# Nanobody substitutions against sporulation protein YabP

The target is the bacterial sporulation protein YabP.

Target sequence: MEEKVRVKRPHRLNMEDRKRIDFTGITDVVSFDPVKVVLESDYGHITIKGEGLHVNRLSVEKGELDLDGRVDSVCYSEAGMKNKQDSFMSRLLR

Starting nanobody, numbered sequentially along the chain: QVKLQQSGGGLVQPGGSLRLSCAASESLSSYFTMGWYRQAPGNQRELVATILGNGVTDYADSVKGRFTISRDNAKNTVYLQMNNLEPGDTAVYYCNLKVYSEDEGTQPYWGQGTQVTVSS

In silico complex, binder last:
Amino acid sequence: MEEKVRVKRPHRLNMEDRKRIDFTGITDVVSFDPVKVVLESDYGHITIKGEGLHVNRLSVEKGELDLDGRVDSVCYSEAGMKNKQDSFMSRLLR
Amino acid sequence: QVKLQQSGGGLVQPGGSLRLSCAASESLSSYFTMGWYRQAPGNQRELVATILGNGVTDYADSVKGRFTISRDNAKNTVYLQMNNLEPGDTAVYYCNLKVYSEDEGTQPYWGQGTQVTVSS
């Protein structure tokens, strides 16, 4: 039995003047508050810290997010091992 | 451990409406994202609607203008109002809550699922 290999969604980040940051390749928006936003991507969790952060545009289906506000940091960390929705859904479908 | 209890659903004729509810078992930070997904037999689960902690919403193209997600943070509950239902909306609907901590990363929680059937 072969493991299924998923193609990682291409991910890009563009920041202008620390006042706007645009993302592609986002797989999820996990939490959002004006000083801290946590996103998921196929390349890890993305934690954005700042002040007055708010959503300018969101398309979860296309994996796109535009934030406005003062951006203080953008930090990547490794995604958890539970990046597979199959295991959770398997428990639900039993 | 957060548990999500769903209610609503059922059988409805095309053009009809249903409202789904999903309540979390405990009070959580209002900043965490909630949403609705659906899965028809033989298909992968697909996102239907998402609502961020600050109330920003987004929808799959197939349901825009017909479905509305909302949340009541005081009750830890998310809702999905489904109008103008079509046979293609037939699926099991699951609510979802995502919780994040630095120690554990993202922990998804899922409701038990509720069947929505659109049939004449």

All structures and outcomes here reflect how a prediction model sees the interface, and none is a laboratory measurement.

## Anchors in the three loops

Problem: What does D58→N, in the binder's CDR2, do to the starting design?

Solution: It is expected to reduce affinity sharply. D58 lies against target L58 and S59 and hydrogen bonds to the backbone of target V60, whereas the mutant has no reliably predicted pose. Asparagine is similar in shape but neutral, so the bond may depend on a charged acceptor.

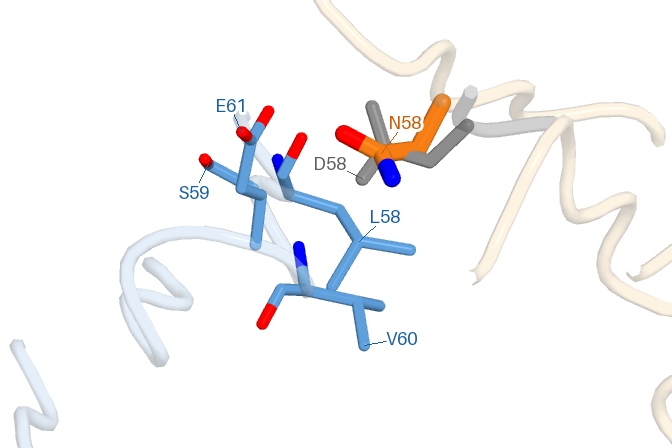
D58→N near target L58, S59 and V60, with the old side chain gray, the new one orange and target residues blue. Here and below, any dashes link polar atoms that lie close in one sampled model; only those that persist from model to model count as bonds in the text.

Problem: How does the hydrophobic substitution D58→L compare with the starting design?

Solution: It scores far below, and the model again cannot place the binder with confidence. Leucine's side chain cannot hydrogen bond to target V60, and hydrophobic bulk appears to be no replacement. D58 stays.

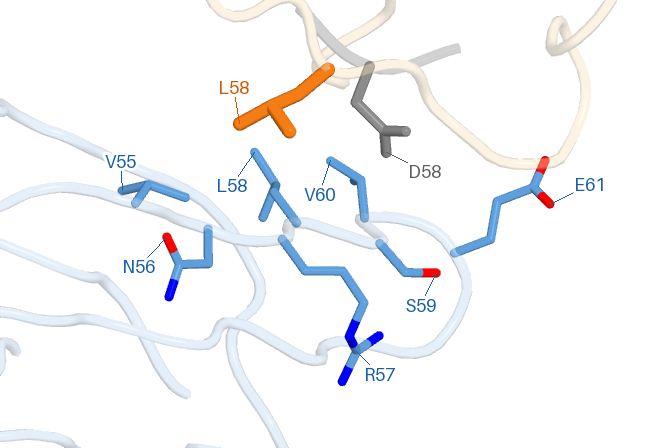
D58→L with target residues V55 through E61.

Problem: What follows from Y31→V in CDR1?

Solution: The mutant outperforms the start in silico and becomes the best design so far. Tyrosine rests on target F32 and D33, while valine rests on target S31 and D33. Both hydrogen bond to target F32, backbone to backbone. Shedding the bulky ring may let the chains fit together more easily.

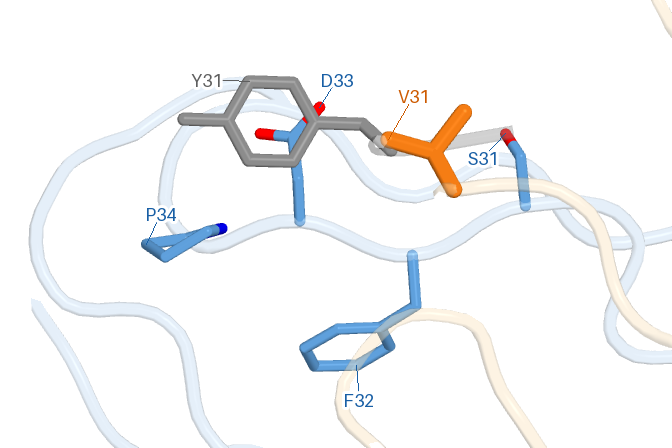
Y31→V beside target S31, F32 and D33.

Problem: With V31 in place, what is the effect of K98→Y in CDR3?

Solution: It is predicted to be severely damaging. Binder K98 forms a salt bridge with target D28, which neutral tyrosine cannot do, and no dependable pose emerges. The charge pair probably helps position the binder.

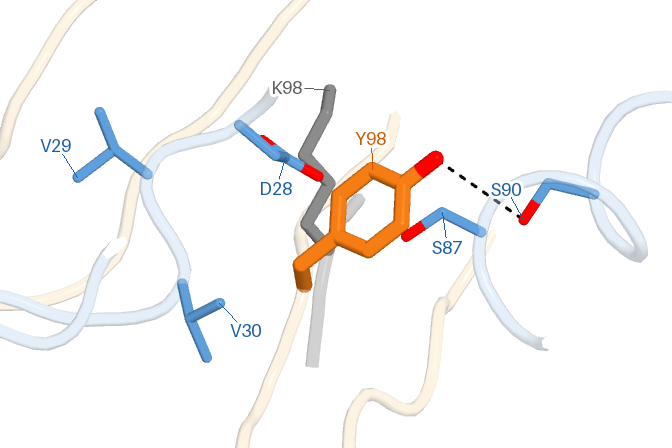
K98→Y near target D28, V29 and V30.

## CDR2 and the flanking loops

Problem: How does T50→N, in CDR2, fare against the best design so far?

Solution: It scores above that design and is carried forward. Threonine only grazes target V60, and asparagine grazes both target V60 and D28. Meanwhile, binder T33 stops packing against target V30. These small changes do not explain the gain.

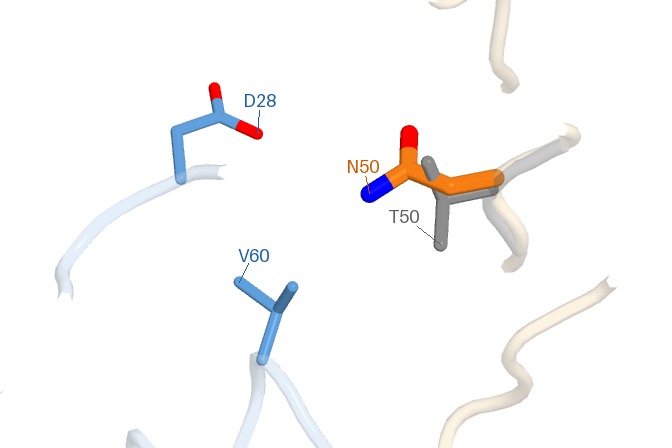
T50→N with target D28 and V60.

Problem: The design now carries V31 and N50. What does L52→R in CDR2 do?

Solution: The mutant underperforms by a wide margin in silico. Leucine sits against hydrophobic target V29, F32 and L58. Arginine keeps only F32 of these and forms a salt bridge with target D28. The pose shifts, and binder V31 loses its packing and its backbone bond. The new charge pair seems poor compensation for the lost hydrophobic fit.

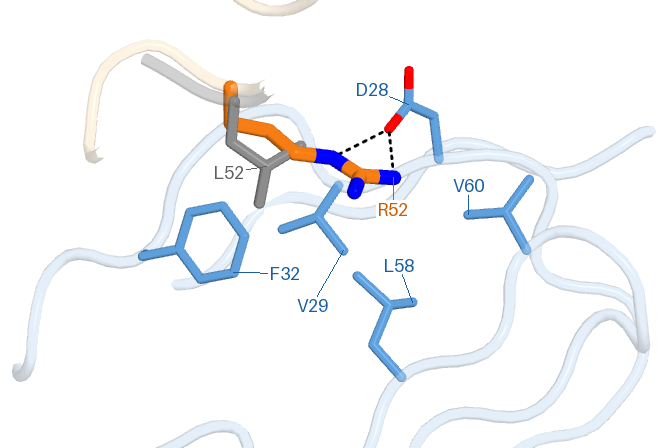
L52→R near target D28, V29, F32 and L58, with the old binder laid onto the new pose.

Problem: What happens with Y100→F in CDR3?

Solution: The substitution is predicted to be tolerated, with no clear gain, so Y100 stays. Either ring lies against target V38 and H45, which suggests that the hydroxyl contributes little.

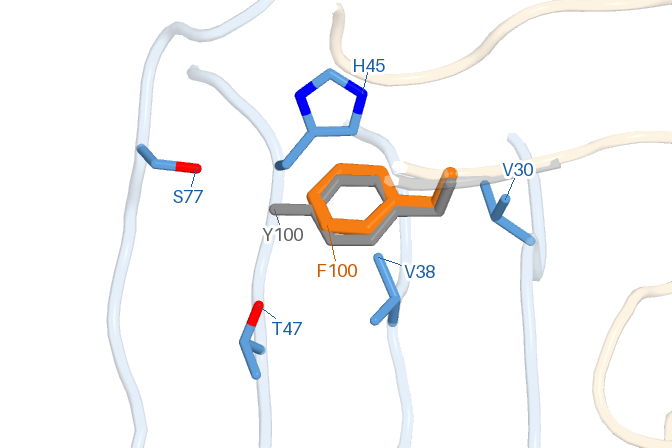
Y100→F beside target V38 and H45.

Problem: How does D58→L fare in the design carrying V31 and N50?

Solution: It is again expected to reduce affinity greatly. Aspartate still bonds to the backbone of target V60, and leucine still leaves the pose uncertain. The gains elsewhere apparently do not remove the need for this anchor.

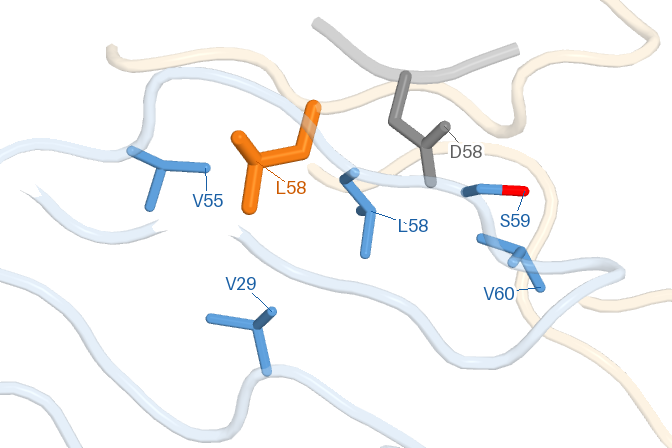
D58→L near target L58, S59 and V60.

Problem: What does V31→K do in CDR1?

Solution: The mutant scores about level with the best design so far, and V31 is retained. Lysine gives up valine's packing on target S31 and D33 but keeps the backbone bond to target F32. The earlier gain may therefore owe more to removing tyrosine than to valine's own contacts.

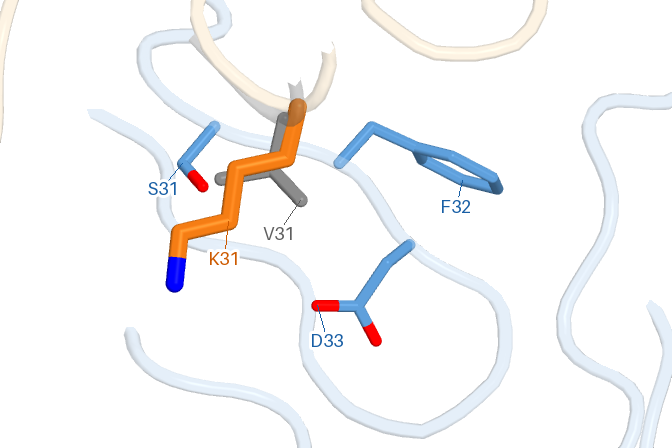
V31→K beside target S31, F32 and D33.

## Along CDR3

Problem: What is the effect of T106→A?

Solution: Predicted affinity is essentially unchanged, so T106 remains. Threonine packs against target V30 and E40 and hydrogen bonds to target E40 and H45. Alanine loses those bonds and leans on target V30 and H45 in a shifted pose, where binder K98 also reaches target V30. The bonds appear dispensable, perhaps because packing offsets them.

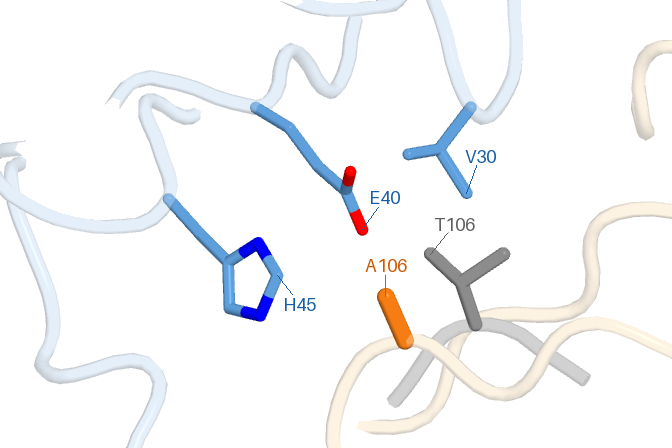
T106→A with target V30, E40 and H45.

Problem: How does the neighbouring substitution G105→D fare?

Solution: It scores far below the best design so far. Glycine brushes target H45, A79 and G80, while aspartate brushes target H45, G80 and K82, and binder K98 gains contact with target V30. Such light contacts do not account for the drop. The loop may need glycine's small size or backbone freedom.

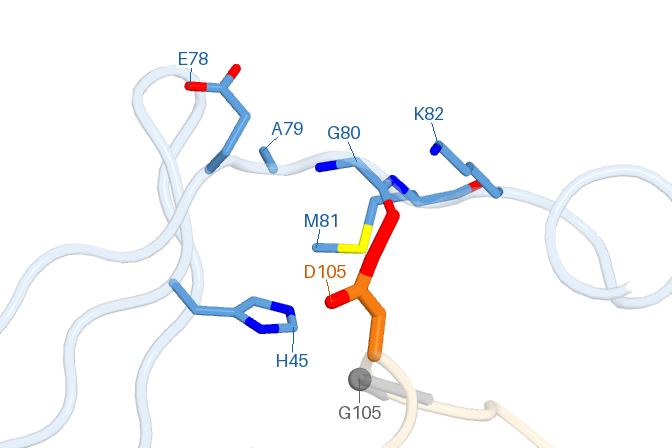
G105→D near target H45, A79, G80 and K82.

Problem: What does K98→Y do now that N50 is present?

Solution: Once more, the prediction is that it is highly damaging. The salt bridge to target D28 disappears, and tyrosine lands on target F32 and P34 in a different pose. This supports the idea that lysine holds the binder in register.

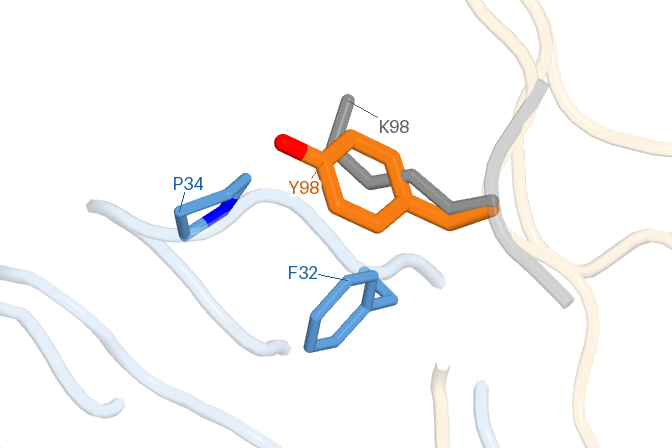
K98→Y with target F32 and P34, the old binder laid onto the new pose.

Problem: What follows from G105→P?

Solution: This mutant underperforms heavily in silico. Proline presses against target G80, replacing glycine's glancing contacts with target H45, A79 and G80. Aspartate and proline both add bulk and restrict the backbone, so either effect could be responsible. G105 stays.

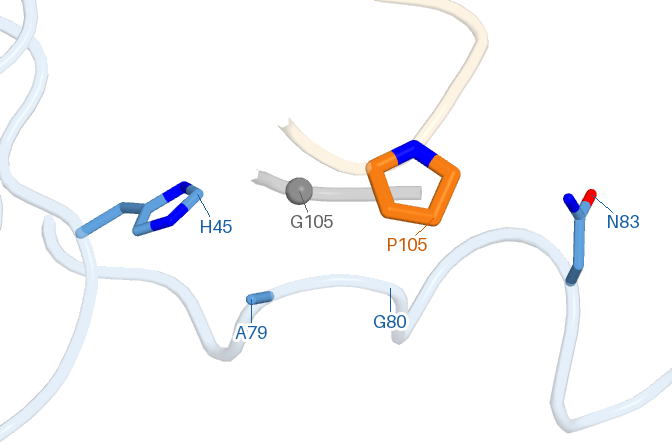
G105→P near target H45, A79 and G80.

## Around target V29 and V30

Problem: How does L52→Y in CDR2 compare with the best design so far?

Solution: A large loss of affinity is expected. Tyrosine keeps leucine's contacts with target V29 and L58 but loses target F32. Like arginine, it is larger and more polar than leucine, and it covers only part of this patch. The site seems to prefer a compact aliphatic side chain.

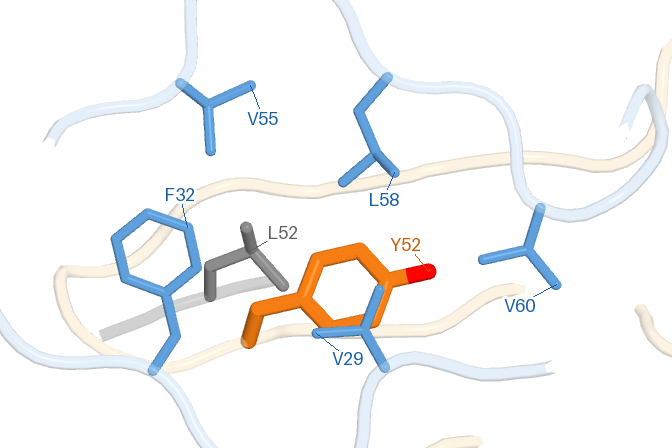
L52→Y among target V29, F32 and L58.

Problem: What does T33→S do in CDR1?

Solution: The mutant scores far below the best design so far. T33 hydrogen bonds to the backbone of target V29 and V30, and its own backbone also pairs with target V30. With serine, no trustworthy pose is found. Serine keeps the hydroxyl, so threonine's branching may be what orients that group and favors a strand-like backbone.

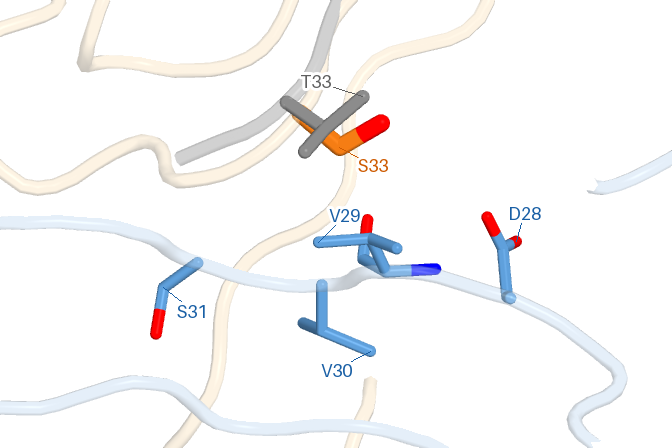
T33→S near target V29 and V30, with the mutant laid onto the earlier design's pose.

Problem: What is the effect of T106→P in CDR3?

Solution: It is predicted to be advantageous and is kept. Proline forgoes threonine's hydrogen bonds to target E40 and H45 and packs against target V30, E40 and H45 together. Binder K98 also touches target V30, but it does so in mutants that bring no gain. Since alanine merely breaks even, proline's broader packing or its stiffening of the loop may make the difference.

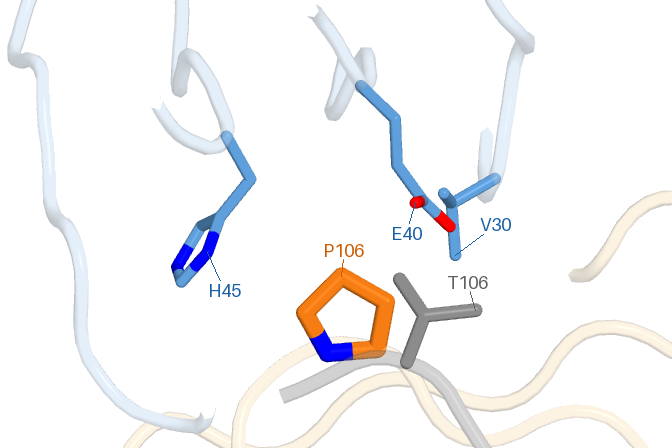
T106→P against target V30, E40 and H45.

## The interface as a whole

The best design overall combines Y31→V, T50→N and T106→P. It scores far above the start, and its interface is predicted with confidence.

Final sequence: QVKLQQSGGGLVQPGGSLRLSCAASESLSSVFTMGWYRQAPGNQRELVANILGNGVTDYADSVKGRFTISRDNAKNTVYLQMNNLEPGDTAVYYCNLKVYSEDEGPQPYWGQGTQVTVSS

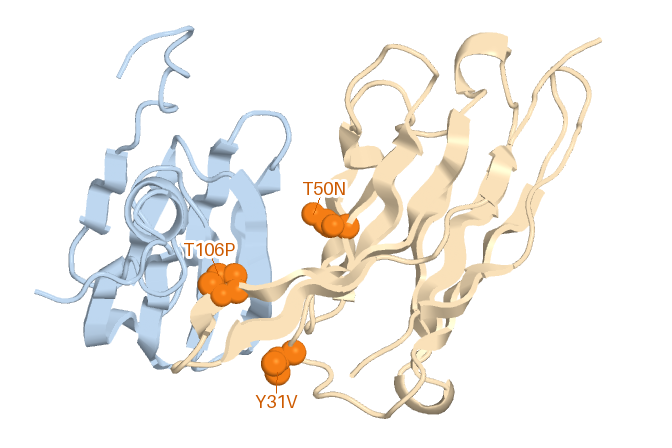
The final complex, with the target pale blue, the binder pale orange and side chains that differ from the start as orange spheres.

The predictions favor keeping the binder's anchors: T33 against the backbone of target V29 and V30, L52 on the hydrophobic patch of target V29, F32 and L58, D58 bonded to the backbone of target V60, and K98 paired with target D28.

Around these, they favor valine or lysine over tyrosine at binder position 31, with the backbone bond to target F32 intact. They also favor asparagine at 50, for unclear reasons, tyrosine or phenylalanine at 100 against target V38 and H45, and flexible glycine at 105. At 106, proline's packing is preferred to threonine's hydrogen bonds.

The predictions argue against removing the charge at binder position 58 or 98, putting a larger, more polar residue at 52, or adding a side chain at 105. Even changes that look conservative, such as D58→N and T33→S, are predicted to be very costly at the anchors.